Nanobody variants against a DUF2170 family protein

The surface covered by this nanobody lay mostly on helices of a DUF2170 family protein from Alphaproteobacteria. It offered a hydrophobic patch, bordered by lysines on one helical stretch and acidic side chains on another.

The target sequence was: MSARQIPWTLHELKEALERSASFAENEVHCALSETQPDVLEVQLRSAGEITLFLTVGETQILTTTVLWPRDLQDDPAAFEAMMLRNHKKLLPLCALSIDEVDGKEYYELFGAMSVRSTLNSVETELRTIANSALELAADVGPRAGVV

The starting nanobody was: EVQLVESGGGLVQAGGSLRLFCAASGFTRNFYVIAWLRQAPGKRREWVADIYSSGYIDYADSVKDRFTISRDNAKNTVSLQMNSLKPEDTAIYFCARGSVYRYWFYDKSVDALDYWGQGTQVTVSS

Modelled complex:
């Protein structure tokens, strides 16, 4: 017994997310990136100013979001080692990585899922990454505890 | 308003069992740890066990194989089953809750546990 989903295209995914009954009215905003072909920008109202970036490849949907610049992190090597050793306990459905933008390194969260995933699974992924990013930044980011 | 309330404490003979409960209400955070700690008269607070929102569980060596922590998501409660109780288990037992990220980042420090119950007394007589 199995049900197969056809592979998502980015355009189909954008429309499905915008029309999803599982999001509250005006909860989700999607826009195609002006500067990068095949990137969908998604914002969830509940996650403030966090932007999720989705790409749809041959086999996977990759979701990423930027956390904070690496150069603002106290003891980056210790933080990275702690996160790497504990991803499975601390970060559901995603992992920490480092990405470079314009010569500067940033921490990011990323998740990858089958391009044939159900819409419900994609929605769960988006909510989980957004909430993880928000809560992680608030609790241990460079501005944690700052009023 | 957020609240943690412990219950289930009492007096029991050595070798007996008790089950403690920690009821949580009003919390909105998705990623957390709930820990049980205990404090015997004249002693420092001691970590007993914890359970993460992810489902991971850890125990102190002194209670391994005797205590079992579990979670009932429908009732929003965490429980601590305590078997083969010894007089040295006599203490006030607290449940506490905090950010999983702060808890791990600060090496499981009690300072990372932002919310505490009032405690429930467990007394094990010989």
């Amino acid at each position: 017994m199995s049900a197969r989903q056809i592979p998502w295209t980015l355009h189909e995914l954008k429309e499905a997310l915008e029309r999803s009954a599982s999001f509250a009215e005006n909860e989700v905003h999607c826009a195609l990136s002006e500067t990068q072909p095949d990137v969908l920008e998604v914002q969830l109202r509940s996650a403030g100013e966090i932007t999720l970036f989705l790409t749809v490849g041959e086999t996977q949907i990759l979701t990423t979001t930027v956390l904070w610049p690496r150069d603002l992190q106290d003891d980056p090597a210790a933080f990275e080692a702690m996160m790497l050793r504990n991803h499975k306990k601390l970060l559901p459905l995603c992992a920490l990585s480092i990405d470079e933008v314009d010569g500067k390194e940033y921490y990011e969260l990323f998740g990858a899922m089958s391009v044939r995933s159900t819409l419900n699974s994609v929605e769960t992924e988006l909510r989980t990454i957004a909430n993880s990013a928000l809560e992680l930044a608030a609790d241990v980011g460079p501005r944690a505890g700052v009023v | 308003e957020v609240q943690l309330v412990e219950s289930g404490g009492g007096l029991v003979q050595a070798g007996g069992s008790l089950r403690l409960f920690c009821a949580a209400s009003g919390f909105t955070r998705n990623f957390y740890v709930i820990a049980w700690l205990r404090q015997a008269p004249g002693k420092r607070r001691e970590w007993v066990a914890d359970i993460y929102s992810s489902g991971y569980i850890d125990y102190a060596d002194s209670v391994k194989d005797r205590f079992t922590i579990s979670r009932d998501n429908a009732k929003n409660t965490v429980s601590l089953q305590m078997n083969s109780l010894k007089p040295e288990d006599t203490a006030i037992y607290f449940c506490a809750r905090g950010s999983v990220y702060r808890y791990w980042f600060y090496d499981k420090s009690v300072d990372a546990l932002d919310y505490w119950g009032q405690g429930t007394q467990v007394t094990v007589s010989s």

All structures and outcomes here were predicted by a model, and none was tested experimentally. Numbering runs sequentially along each chain, without an antibody scheme. Each design mutated the incumbent, the best nanobody so far, so mutated residues are always the binder's and the partners they touch are the target's.

We began with Phe105→Leu in CDR3, where the ring rested against the target's Phe79, Met82 and Val140. Predicted binding was about the same, and the incumbent stayed. Leucine only grazed Val140, but the binder's Tyr52 picked up Lys89, perhaps compensating.

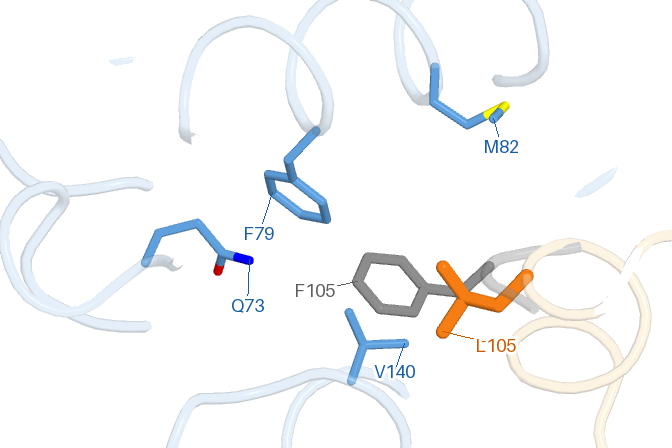
Phe105→Leu is shown near target Phe79, Met82 and Val140, with the old side chain gray, the new one orange and target residues blue. Dashes in these pictures mark polar contacts in a single prediction; only those that persist from model to model count as bonds in the text.

Next came Tyr101→Met + Trp104→Thr. The tyrosine hydrogen-bonded to the target's Leu90 backbone and touched Leu90, Leu91, Glu135, Leu136 and Asp139, while the tryptophan covered Asn86, Lys89 and Leu90. The pair was computed to be neutral and was set aside. Methionine kept most of the tyrosine's packing and threonine still reached Asn86 and Leu90, suggesting that neither ring was indispensable here.

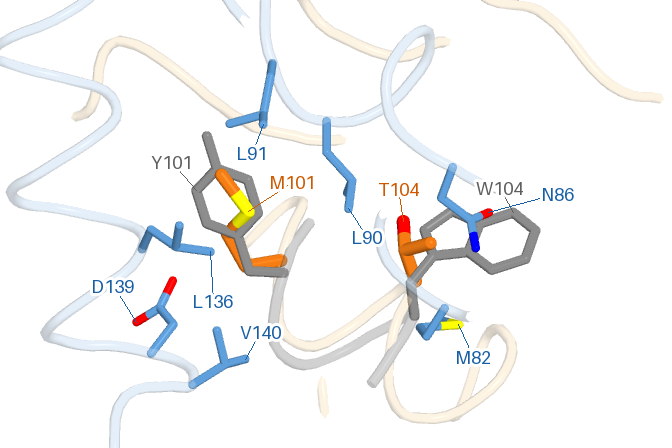
Tyr101→Met + Trp104→Thr is shown with target Asn86, Leu90, Leu91 and Leu136.

Arg29→Lys changed a CDR1 residue that formed salt bridges with the target's Glu135 and Asp139. This design was expected to bind about equally well, so arginine remained. Lysine kept the Asp139 bridge and still leaned on Glu135, which apparently sufficed.

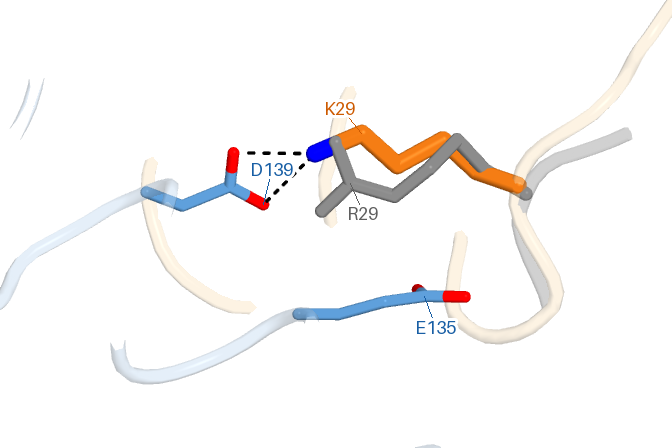
Arg29→Lys appears beside target Glu135 and Asp139.

Trp104→Met + Phe105→Met replaced neighboring rings, the first lying on the target's Asn86, Lys89 and Leu90, the second on Phe79, Met82 and Val140. The design was predicted to bind far more tightly and became the incumbent. The methionines kept those partners except Lys89. Elsewhere in the binder, Tyr52 reached Lys89, Ser54 bonded to the Lys88 backbone and Tyr101 met Val140, although Arg29 lost its Glu135 bridge. Flexible side chains may have let the loops settle better, but neither mutation could be credited alone.

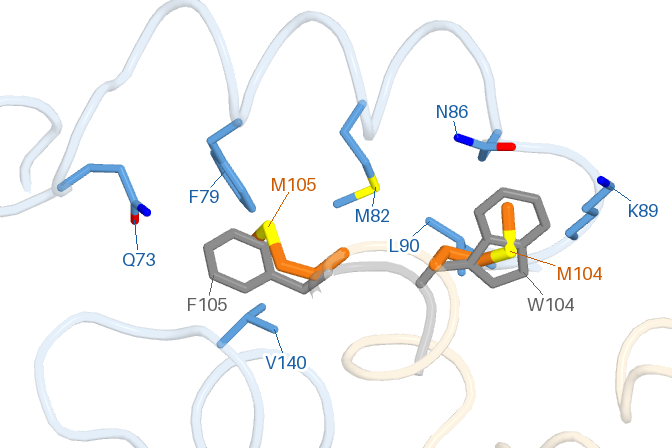
Trp104→Met + Phe105→Met is drawn with target Phe79, Met82, Asn86, Leu90 and Val140.

In Asn30→Arg + Tyr52→Phe, the asparagine had touched the target's Asn131 and bonded to Glu135 through both side chain and backbone, and the tyrosine had lain against Lys89. Predicted binding hardly moved, and neither mutation was kept. Arginine retained the backbone bond and phenylalanine the lysine contact, so these interactions seemed not to require the original side chains.

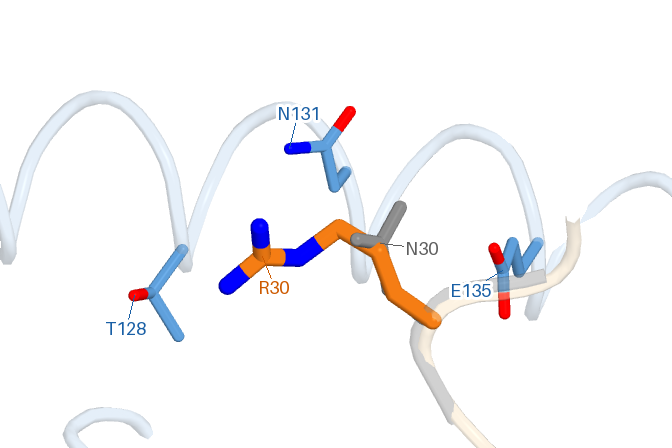
Asn30→Arg is shown with target Thr128, Asn131 and Glu135.

Arg102→Gly removed a CDR3 side chain that rested on the target's Asp139. This was computed to be highly unfavorable. Glycine made no lasting contact, the nanobody shifted, and its Arg29 lost the bridge to Asp139. Losing a positive charge near the acids, or loosening the loop, could have been responsible.

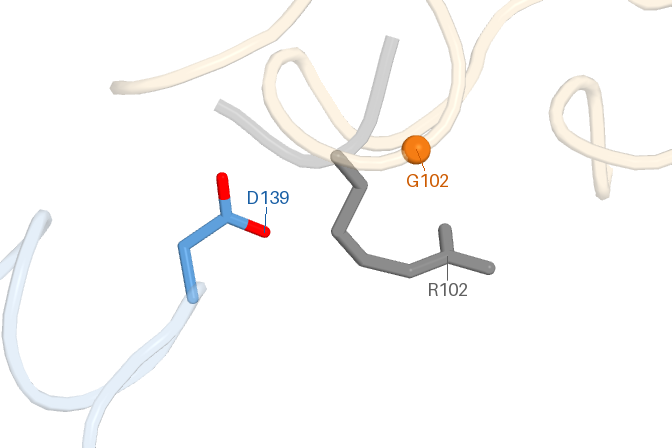
Arg102→Gly appears beside target Asp139.

Asn30→Asp + Arg102→Gln altered the asparagine at the target's Asn131 and Glu135 along with the arginine at Asp139. The result was expected to be a weaker binder. Aspartate bonded to Asn131 but brought negative charge close to Glu135, and glutamine only brushed Asp139 and Val140. Both mutations made the binder more negative opposite an acidic surface, a likely source of the penalty.

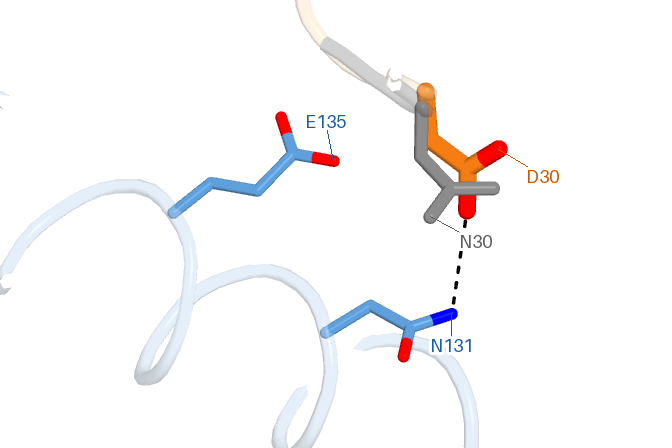
Asn30→Asp is drawn with target Asn131 and Glu135.

Phe31→Asn + Ser54→Thr spanned CDR1 and CDR2. The phenylalanine lay against the target's Pro92, Asn131, Ser132 and Glu135, and the serine bonded to the backbones of Lys88 and Lys89. Predicted to bind more tightly, this design took over as incumbent. Asparagine added hydrogen bonds to Ser132 and Glu135, while threonine kept the serine's bonds and reached Pro92. Better polar matching, the extra methyl group or both may have helped.

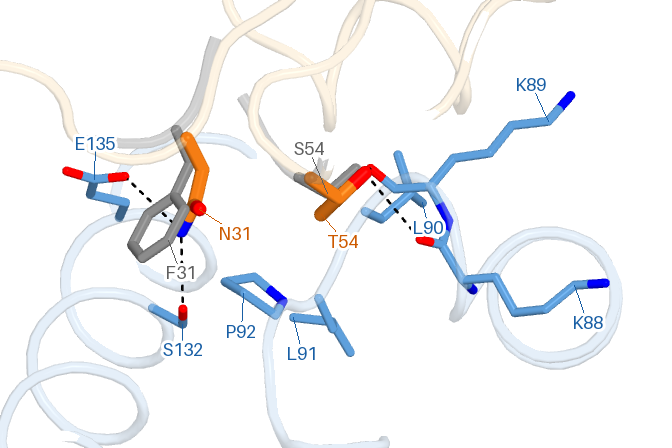
Phe31→Asn + Ser54→Thr is shown with target Lys88, Lys89, Pro92, Ser132 and Glu135.

Tyr56→Gln + Tyr101→Leu exchanged one ring on the target's Lys89 and another that stretched from Leu90 and Leu91 to the acidic helix. The pair was computed to be strongly unfavorable. Glutamine touched Lys88 and Lys89, while leucine gained Met83 but gave up Leu91, Glu135 and the bond to the Leu90 backbone. Leucine's shorter reach was a plausible cause, though it was not tested alone.

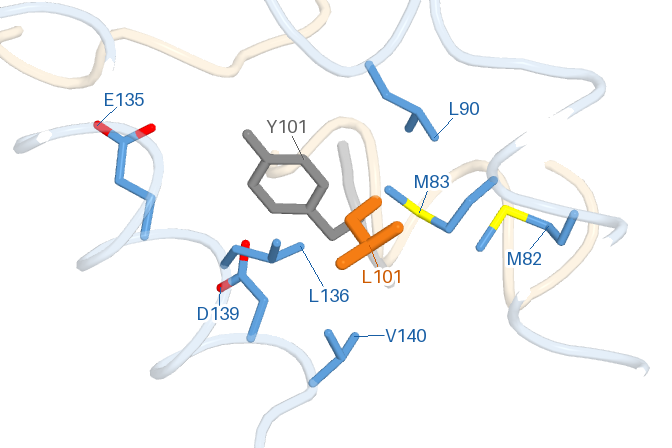
Tyr101→Leu appears among target Met83, Leu90, Leu136, Asp139 and Val140.

Val100→Ala trimmed a CDR3 residue that sat against the target's Leu90. The design was expected to be a stronger binder and was carried forward. Alanine scarcely reached Leu90, but the binder's Thr54 now did, while its Ser99 packed against Asp139 and its Met104 against Met82. The smaller residue probably let its neighbors move closer, even though the binder's Asn31 lost Pro92 and Ser132.

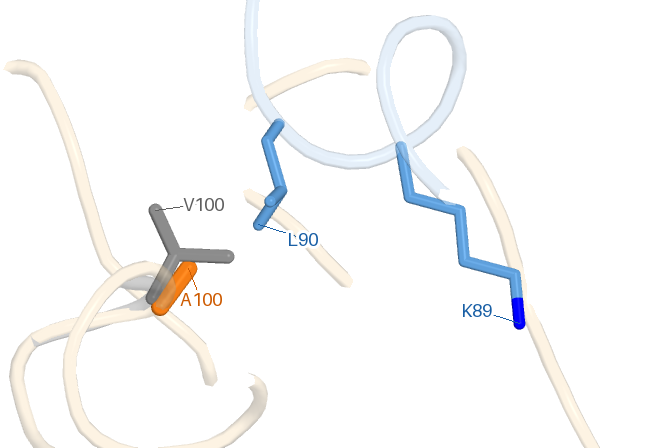
Val100→Ala is drawn beside target Lys89 and Leu90.

Then came Arg29→Ser + Tyr101→Phe. In this incumbent the arginine again bridged both target acids, Glu135 and Asp139, and the tyrosine packed among the leucines without its earlier hydrogen bond. The design was predicted to bind more weakly. Phenylalanine kept all the ring's partners except Val140, whereas serine made no salt bridges, so the lost charge seemed the likelier cause.

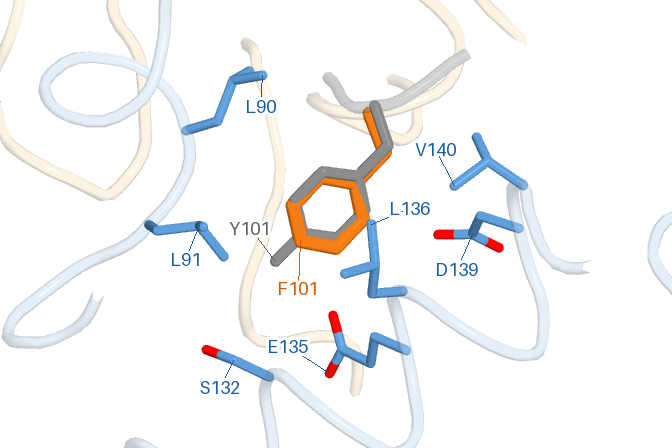
Tyr101→Phe is shown with target Leu90, Leu91, Glu135, Leu136 and Asp139.

Arg29→Phe + Asn30→Arg replaced that same bridging arginine and its neighbor, whose backbone bonded to the target's Glu135. A much weaker binder was expected. Phenylalanine only skimmed Glu135, and although the new arginine bridged to Asp139, the backbone bond disappeared. Moving the charge along by one position apparently could not reproduce the original arrangement.

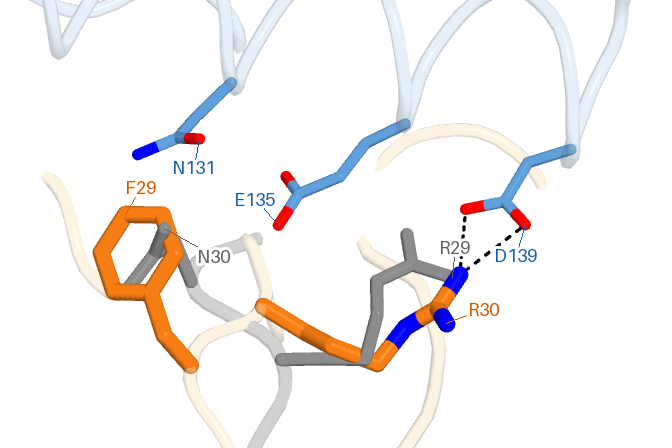
Arg29→Phe + Asn30→Arg appears with target Asn131, Glu135 and Asp139.

With Asn31→Gln + Arg102→Tyr, the outgoing residues had supplied a backbone bond to the target's Glu135 and packing against Asp139, respectively. The combination was computed to be very unfavorable. Yet glutamine kept the bond and added Pro92 and Ser132, and tyrosine still touched Asp139. These contacts did not explain the result, though lost positive charge would fit every replacement of the binder's Arg102.

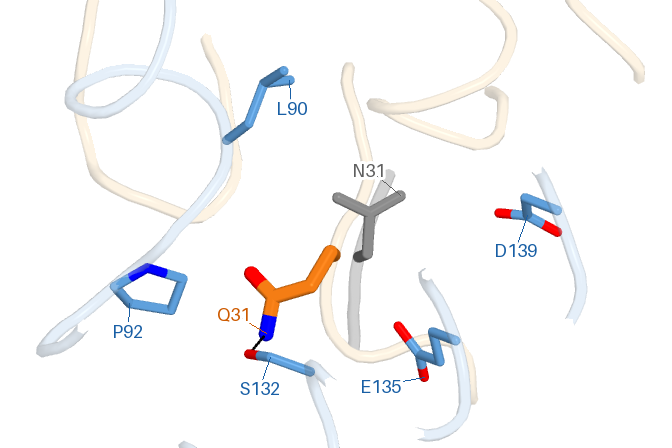
Asn31→Gln is drawn with target Pro92, Ser132 and Glu135.

Tyr101→Ile changed only the ring contacting the target's Leu90, Leu91, Glu135, Leu136, Asp139 and Val140. This nanobody was predicted to bind more weakly. Isoleucine held on to Leu90, Leu136 and Val140 alone, suggesting that a short, branched side chain could not span the site, however hydrophobic it was.

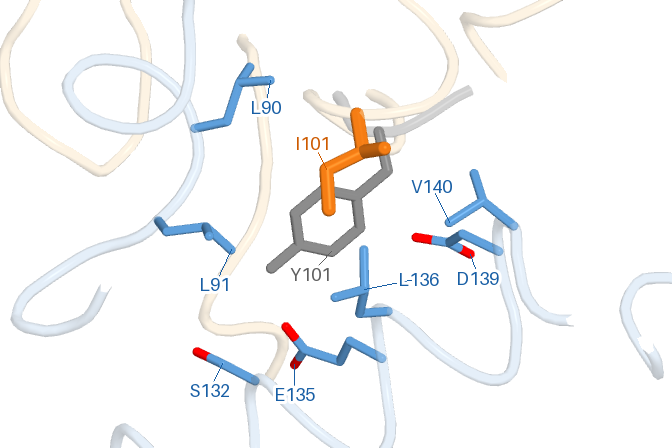
Tyr101→Ile is shown among target Leu90, Leu91, Leu136 and Val140.

Arg29→Ser + Met104→Ala took the arginine bridging the target's acids and the methionine lying across Met82, Asn86 and Leu90. Together they were computed to be unfavorable. Serine hardly met Glu135, and alanine retained only Leu90. Either the missing salt bridges or the reduced packing could have contributed.

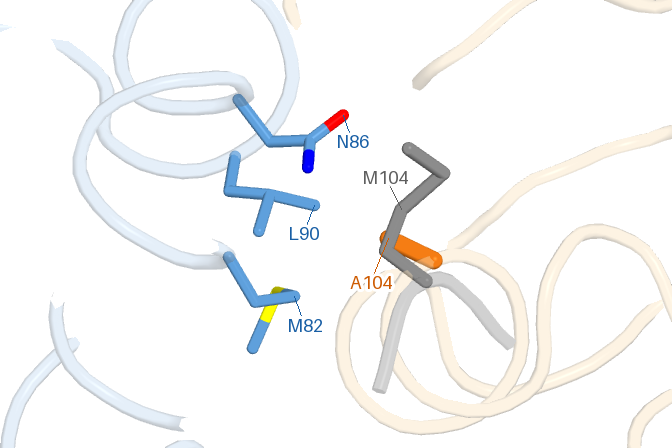
Met104→Ala appears beside target Met82, Asn86 and Leu90.

Tyr56→Asp + Tyr101→Val replaced the ring on the target's Lys88 and Lys89 and the ring spanning its leucines and acids. The design was predicted to bind far more weakly. Aspartate formed a salt bridge with Lys88, but valine, like isoleucine, missed Leu91, Glu135 and Asp139. The new charge pair presumably could not make up for the lost aromatic packing.

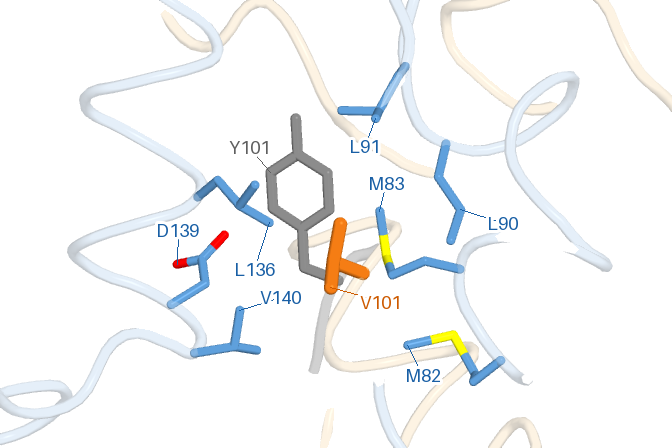
Tyr101→Val is drawn with target Leu90, Leu91, Leu136 and Val140.

In Arg29→Ser + Tyr56→Trp, the arginine had paired with the target's Glu135 and Asp139, and the tyrosine had rested on Lys88 and Lys89. This was expected to be a weaker binder. Tryptophan covered the same lysines while serine lost the salt bridges, again pointing toward position 29 without isolating it.

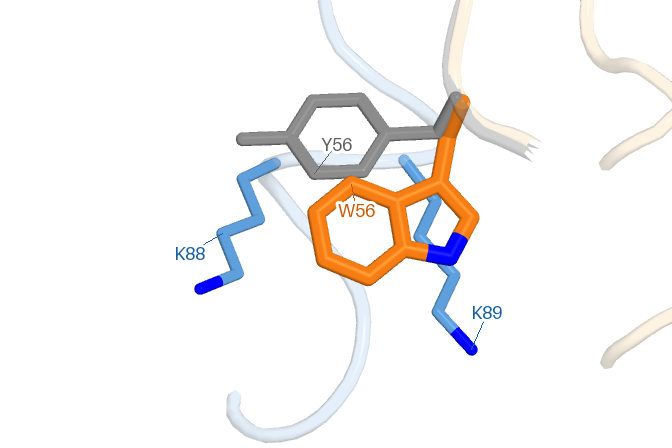
Tyr56→Trp is shown beside target Lys88 and Lys89.

The best design overall carried Phe31→Asn + Ser54→Thr + Val100→Ala + Trp104→Met + Phe105→Met. It was predicted to bind far more tightly than the start, with a confidently modelled interface.

Its sequence was: EVQLVESGGGLVQAGGSLRLFCAASGFTRNNYVIAWLRQAPGKRREWVADIYSTGYIDYADSVKDRFTISRDNAKNTVSLQMNSLKPEDTAIYFCARGSAYRYMMYDKSVDALDYWGQGTQVTVSS

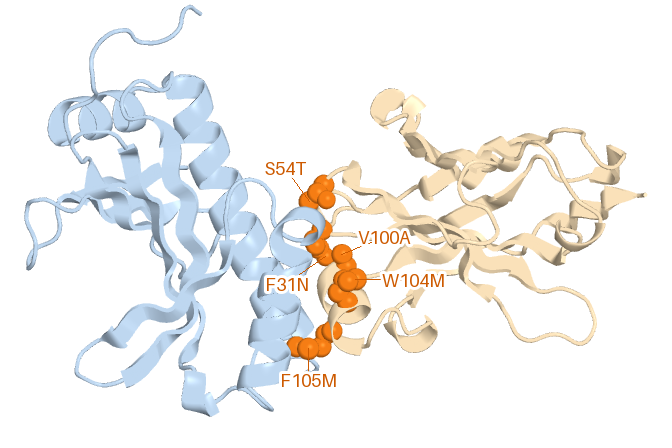
The whole final complex is shown with the target pale blue, the binder pale orange and the side chains that differ from the start as orange spheres.

So what did this target want from a binder? Opposite its Glu135 and Asp139, the predictions favored positive charge at binder positions 29 and 102, with lysine a tolerable substitute for arginine at 29, supported by hydrogen bonds from Ser99 and the backbone at 30 and 31. Over its hydrophobic patch, they favored a long side chain at binder position 101, such as tyrosine, that reached the target's Leu91, together with a small alanine at 100 and paired methionines at 104 and 105. Along the target's lysines, the best model placed the binder's Tyr52 and Tyr56, a salt bridge from Asp58, and Thr54, which was favored jointly with Asn31.

The predictions went against designs that put leucine, isoleucine or valine at binder position 101, removed the positive charge at 29 or 102, or added an acid at 30, although much of that evidence came from paired mutations.